# An antibody against Cas2, variant by variant

We start with an antibody Fv that sits across a helix of bacterial Cas2, a CRISPR-associated endonuclease.

Here is the target: MPYIICYDITSNKTRKIIHDTLITQGEKVNLSVFELDLKECKLNSLIIKLNLLINPKTDTIKIYKIPTKTYLNTITIGTNPISTNYI

And here is the starting design: VH: QVQLVESGGGVVRPGRSLRLSCAASGFTFSDYIMNWVRQAPGKGLEWVAYIGMFGDDKYYRDSVKGRFTISRDDSKNTLYLQMNSLRTEDTAVYYCARLLGFDYDSNGNLVASAVWGLGTTVTVSS VL: DIVMTQSPLSLSVTPGEPASISCRSSQSLLDDLGLYLLDWYLQKPGHSPQLLIYLASRRASGVPDRFSGSGSGTEYTLKISRVEAEDVGVYYCMQSFDDLYTFGQGTKLEIK

A model of the two together, with the target as the first chain:
Amino acid sequence: MPYIICYDITSNKTRKIIHDTLITQGEKVNLSVFELDLKECKLNSLIIKLNLLINPKTDTIKIYKIPTKTYLNTITIGTNPISTNYI
Amino acid sequence: QVQLVESGGGVVRPGRSLRLSCAASGFTFSDYIMNWVRQAPGKGLEWVAYIGMFGDDKYYRDSVKGRFTISRDDSKNTLYLQMNSLRTEDTAVYYCARLLGFDYDSNGNLVASAVWGLGTTVTVSS
Amino acid sequence: DIVMTQSPLSLSVTPGEPASISCRSSQSLLDDLGLYLLDWYLQKPGHSPQLLIYLASRRASGVPDRFSGSGSGTEYTLKISRVEAEDVGVYYCMQSFDDLYTFGQGTKLEIK
Repeated sequence: MPYIICYDITSNKTRKIIHDTLITQGEKVNLSVFELDLKECKLNSLIIKLNLLINPKTDTIKIYKIPTKTYLNTITIGTNPISTNYI
Repeated sequence: QVQLVESGGGVVRPGRSLRLSCAASGFTFSDYIMNWVRQAPGKGLEWVAYIGMFGDDKYYRDSVKGRFTISRDDSKNTLYLQMNSLRTEDTAVYYCARLLGFDYDSNGNLVASAVWGLGTTVTVSS
Repeated sequence: DIVMTQSPLSLSVTPGEPASISCRSSQSLLDDLGLYLLDWYLQKPGHSPQLLIYLASRRASGVPDRFSGSGSGTEYTLKISRVEAEDVGVYYCMQSFDDLYTFGQGTKLEIK
């Protein structure tokens, strides 16, 4: 299932750790934006991992679940930083 | 105030059908994976099926695959289990469950909980 | 399917004494984020199950700190430091590592 993760992290050290965690799970598609293809049973593990890493008083992570058909109809304008054959 | 209420259980003969419903309240139902779990008389818990958000991902234990269909209607906050071709071994209490969910406490910290209904009894006998 | 094996299947404990319940999985429950996808539930007599421990070691909301979970890989343990009368019931481990969730057989805890 496709997910979009957007984050706003105050600490540079924390931001790097978040980036390094998410790069193992999916593709960076913009500054602080990742697209992930996850089994839904894996989502709880990811939420807990991310929650352990952030400072909840200064940091925000948003996770958007996107229906597969909607995701496949994504429009890209400009340079595409990843392979477009993601499923 | 978080609640799951099952209905639709009953006594039926083998080969017949039943439809279970589960009404959810007190949480944003559409945000969660939802499960059916059953318990035969005097036996342990047995996971039956789950359905993902948007209703696209459906998973079933092998013994019910092809006979049972899980579904959801997020506009009614309701989970369903259509049970066809019922067998005597399907006799159980059926629970609707959010097995693991996350909320925030008053300090903004993420906390975890589960929500289970009280169950509805399905009896399949000749 | 991932097989979950609990031991013991039955346990009698004197109030105030510790209890320990083991759960073994047929394969590792370690995910690629370093978390163990193993949960513990308690079903008290006449009640629906309730979550005690998630991700092997984390207490659910409202669970007393006399309950603790540990383990890694294929071996997991639920401990109760001092058993109380309200702890009577059947304890289940459950894996959510793959798409086909499975419970252990259950461990019945009784008071001597």

The structures we will discuss are computed rather than measured, as is every verdict on binding. Numbering runs sequentially along each chain, and antibody residues are labelled heavy or light.

Light L33 and L35 rest against target S45 and K49, while light D32 pairs with target K42. Heavy F102 and several light-chain residues gather around target I48. Heavy CDR-H2 lies between target E40, on the helix, and K65, on a strand. This design is our first reference, and a variant replaces the reference only by ranking higher.

## 1. Heavy L100->T + light D98->V

Seemingly, this variant's predicted affinity is about the same as the reference's. In CDR-H3, heavy L100 leans on target N44, whereas threonine makes a backbone hydrogen bond to it. Light D98 only grazes target C41, and valine finds no lasting partner. We keep neither mutation.

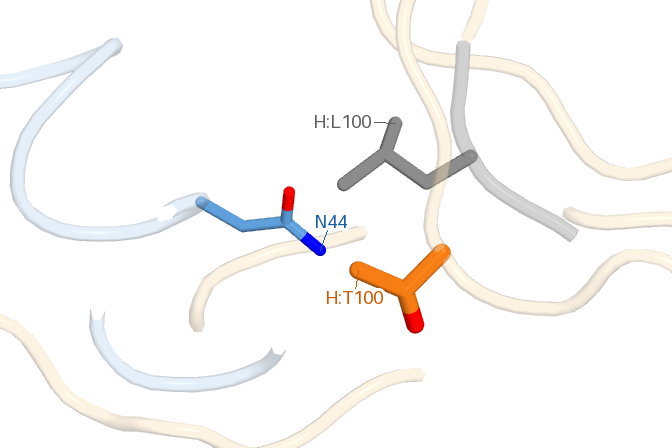
Heavy L100->T beside target N44, with the old side chain gray, the new one orange and the target's residues blue. These views use one predicted model apiece and draw its polar contacts as dashes; only those that persist from model to model count as bonds in the text.

## 2. Heavy I33->V

The heavy I33->V variant's modelled affinity probably stays level with the reference. Both side chains reach target E40 from CDR-H1, so the extra carbon appears dispensable. The reference stands.

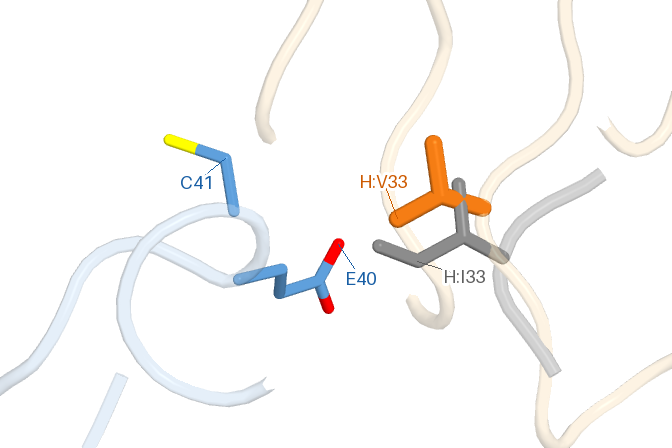
Heavy I33->V near target E40 and C41.

## 3. Heavy F54->I + heavy F102->H

The computed binding call for this pair is no real change. At heavy 54, isoleucine keeps target K65 but exchanges I66 and P67 for M1. At heavy 102, the more polar histidine keeps target I47 and releases N44 and I48. A new salt bridge from heavy D31 to target K65 may compensate. Neither mutation goes forward.

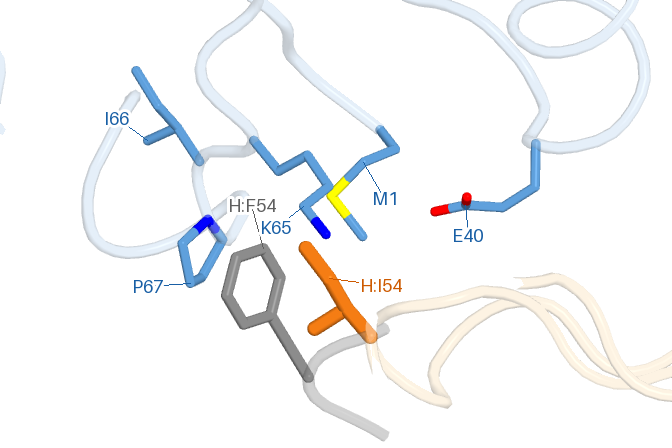
Heavy F54->I with target M1, E40, K65, I66 and P67.

## 4. Heavy G52->S + light Y54->R

Engineered into the reference, these mutations are predicted to preserve binding. Heavy 52 stays on the fringe of the interface. In the framework, light Y54 lies against target I48, and arginine gives that up, suggesting the contact is expendable. We set both aside.

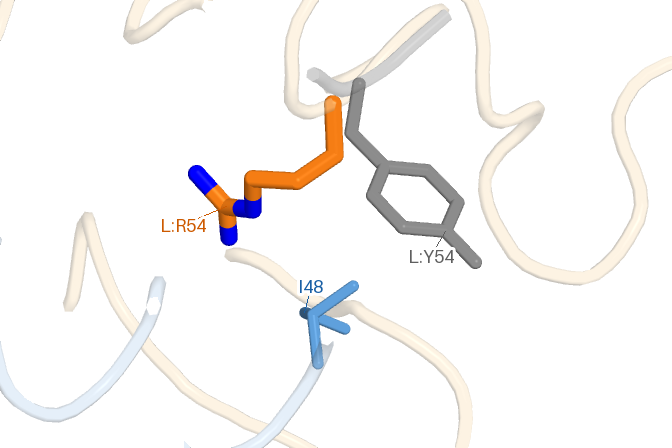
Light Y54->R beside target I48.

## 5. Heavy M53->Y

A quick pass on heavy M53->Y: it seems to help predicted binding. The methionine in CDR-H2 rests on target K65 and makes backbone hydrogen bonds to E40 and K65. Tyrosine instead spreads across target M1, Y3, E40, L43 and K65. In this pose, its broad ring plausibly buries more surface between helix and strands. This variant becomes the reference.

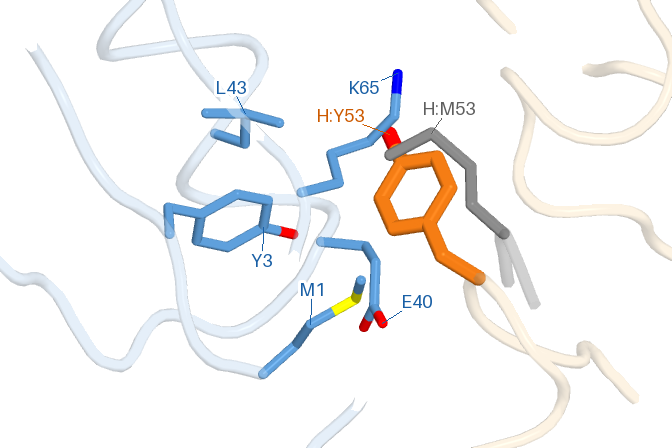
Heavy M53->Y among target M1, Y3, E40, L43 and K65.

## 6. Heavy Y53->M + light D99->H

In this variant, the antibody's modelled hold on the target is weaker. Methionine at heavy 53 covers much of the tyrosine's patch but misses target L43. In CDR-L3, histidine at light 99 loses the aspartate's salt bridge to target K39. Either loss could contribute, and we keep the reference.

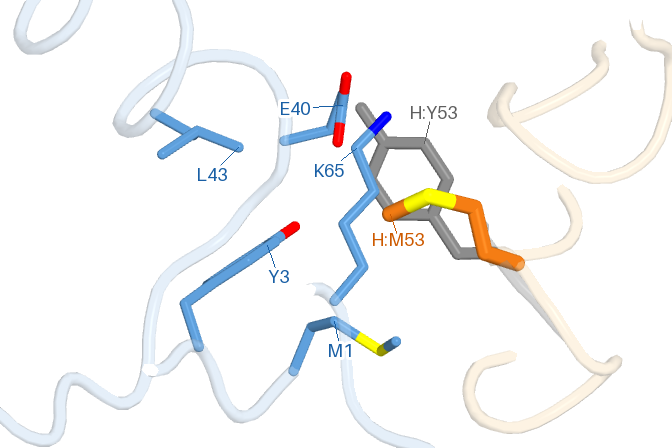
Heavy Y53->M among target M1, Y3, E40, L43 and K65.

## 7. Light D98->G

Seemingly, the light D98->G variant's computed affinity matches the reference's. The aspartate merely brushes target C41, and glycine makes no stable contact. As with valine earlier, there appears to be little to lose here. The aspartate stays.

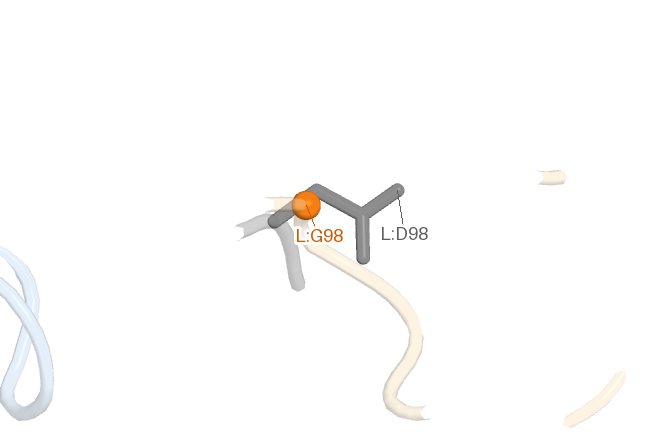
Light D98->G, with no target residue close enough to draw.

## 8. Heavy Y53->I + light Y54->F

This variant's predicted affinity probably stays level with the reference. Heavy I53 trades the tyrosine's broad packing for a backbone hydrogen bond to target E40, and light F54 leaves target I48 to skim L52.

Why is there no apparent cost? The pose shifts, bringing heavy F54 onto target Y3 and heavy D56 into a salt bridge with target K65, which may make up the difference. The reference is unchanged.

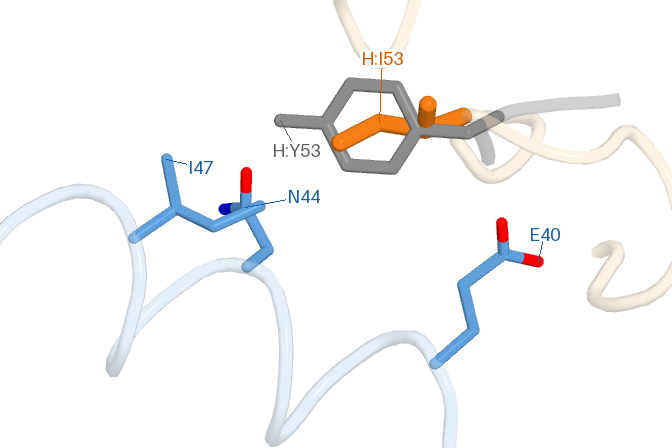
Heavy Y53->I near target E40, N44 and I47, with the old binder laid onto the new pose.

## 9. Light D99->L

The computed binding call for light D99->L is essentially no change. Leucine abandons the salt bridge to target K39 and finds no steady replacement. That bridge therefore seems to add little, which points toward heavy 53 as the likelier cause of the loss in variant 6. We retain the aspartate.

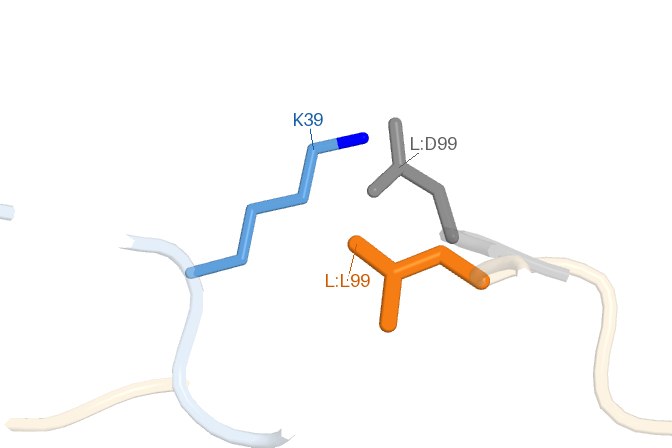
Light D99->L beside target K39.

## 10. Heavy F54->I + heavy D57->H

Engineered into the reference, this pair is expected to tighten binding. Heavy D57 holds a negative charge close to target E40, whereas histidine hydrogen-bonds to that glutamate and also touches target M1. Heavy I54 keeps target M1 and K65, swapping I66 and P67 for Y3.

The pose shifts too, and heavy Y53 now hydrogen-bonds to target N44 and meets I47. Relief of charge repulsion is an attractive explanation, although the histidine is not tested alone. Both mutations enter the reference.

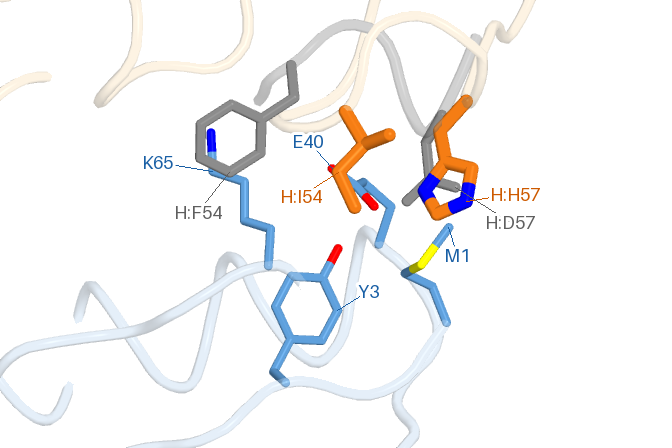
Heavy F54->I + heavy D57->H with target M1, Y3, E40 and K65, the old binder overlaid on the new pose.

## 11. Light L55->D + light D99->A

A quick pass on this pair: it seems to hurt predicted binding. In CDR-L2, light L55 covers target I48, a hydrophobic side chain that aspartate hardly reaches and probably suits poorly. In the current reference, light D99 hydrogen-bonds to the backbone of target C41, and alanine loses that bond. The pose also moves, separating heavy Y53 from target N44 and I47. We keep neither mutation.

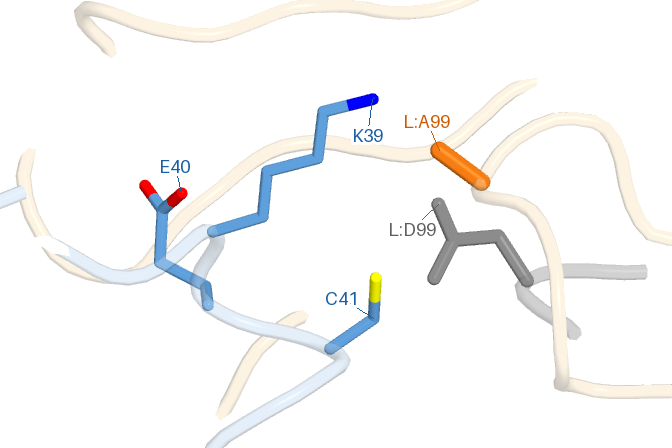
Light D99->A near target K39, E40 and C41.

## 12. Heavy L100->N + light L33->I

In this variant, the antibody's predicted hold is weaker. Heavy L100 now rests on target I48, and the polar asparagine only glances off it. In CDR-L1, light I33 retains the leucine's contacts with target Q25, L46 and K49 and adds T21. Lost hydrophobic cover at heavy 100 thus looks the likelier cause, though we cannot separate the two. The reference stands.

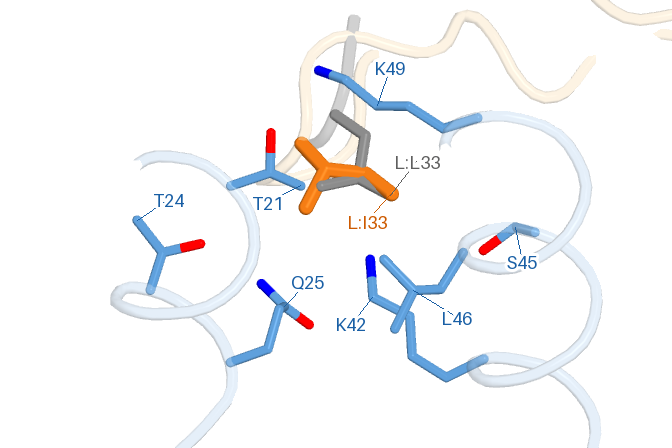
Light L33->I with target residues including T21, Q25, L46 and K49.

## 13. Heavy Y53->E + light L33->D

Seemingly, this variant's predicted affinity is far lower than the reference's. Before mutation, heavy Y53 lies against target L43 and I47, and light L33 against target L46. Burying carboxylates on such nonpolar surfaces is probably costly, but the variant cannot be placed reliably, so we have no new contacts to check. Both mutations are dropped.

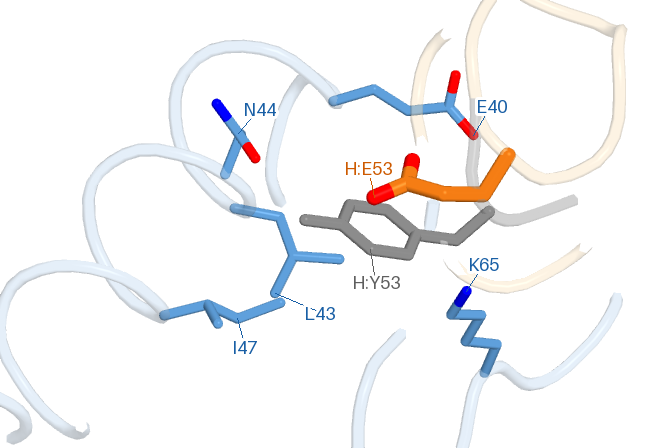
Heavy Y53->E with target E40, L43, N44, I47 and K65.

## 14. Heavy G52->F + light D99->Y

This variant's modelled affinity probably sinks below the reference. Heavy G52 scarcely meets the target, while phenylalanine presses against target E40 and L43. Light Y99, however, loses the backbone bond to target C41. That loss, or strain from a large ring replacing glycine, may outweigh the added packing. We keep the reference.

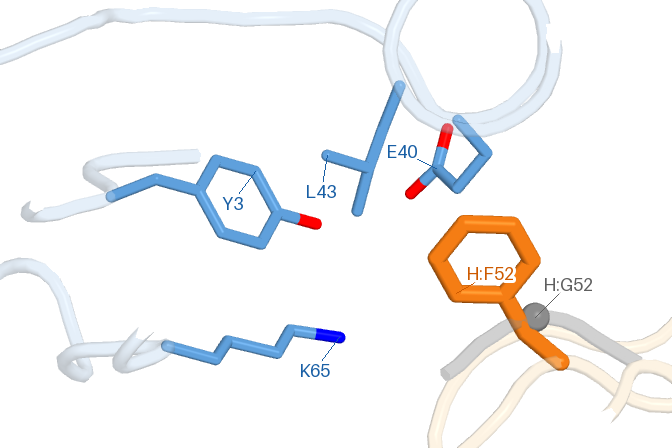
Heavy G52->F among target Y3, E40, L43 and K65.

## 15. Heavy I54->F + heavy L110->R

The computed binding call for this pair is a gain. In CDR-H3, heavy L110 only skims target N51 and L52. Arginine lies along target L52 and hydrogen-bonds to the backbone of N51, L52 and I54. A helix end exposes carbonyl oxygens, which plausibly suit this long donor. Meanwhile, the restored heavy F54 keeps target Y3 and K65 but releases M1. The credit belongs to the pair, and both go forward.

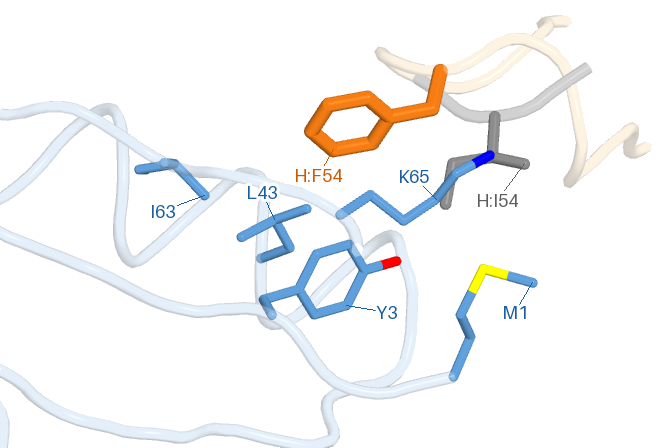
Heavy I54->F among target M1, Y3, L43, I63 and K65.

## The resulting design and what Cas2 wants

Variant 15 is our best design overall: VH: QVQLVESGGGVVRPGRSLRLSCAASGFTFSDYIMNWVRQAPGKGLEWVAYIGYFGDHKYYRDSVKGRFTISRDDSKNTLYLQMNSLRTEDTAVYYCARLLGFDYDSNGNRVASAVWGLGTTVTVSS VL: DIVMTQSPLSLSVTPGEPASISCRSSQSLLDDLGLYLLDWYLQKPGHSPQLLIYLASRRASGVPDRFSGSGSGTEYTLKISRVEAEDVGVYYCMQSFDDLYTFGQGTKLEIK

It differs from the start by heavy M53->Y + heavy D57->H + heavy L110->R. Its predicted binding is far better, with moderate confidence in the modelled interface.

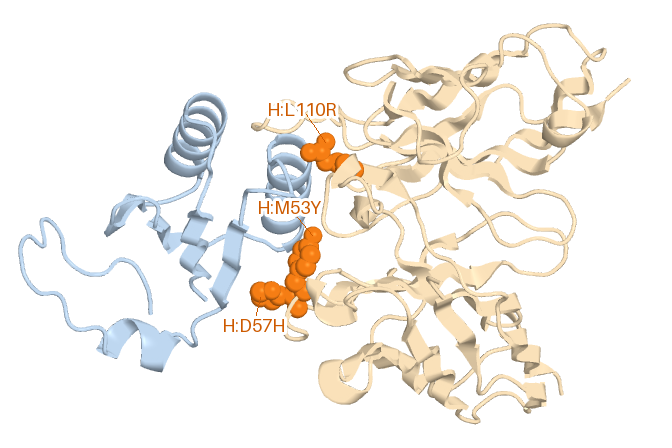
The whole final complex, with the target pale blue, the binder pale orange and side chains that differ from the start as orange spheres.

So what do the predictions favor? First, hydrophobic cover along the target helix: heavy L100, heavy F102, light L35 and light L55 around target I48, and light L33 against target L46. Second, a bulky uncharged residue at heavy 53, near target L43, N44 and I47. Tyrosine gives the only gain traced to a single mutation, though isoleucine keeps pace in a paired variant.

Around that core, they favor matched polar groups: histidine at heavy 57 beside target E40, and arginine at heavy 110 at the helix end, each supported only as part of a pair. Heavy 54 accepts phenylalanine or isoleucine, and light 98 appears tolerant.

Finally, the predictions argue against acidic residues beside target E40 and against charged or strongly polar replacements for the leucines covering the helix. More tentatively, they disfavor a large ring at heavy 52, or removing light D99 once it bonds to the backbone of target C41.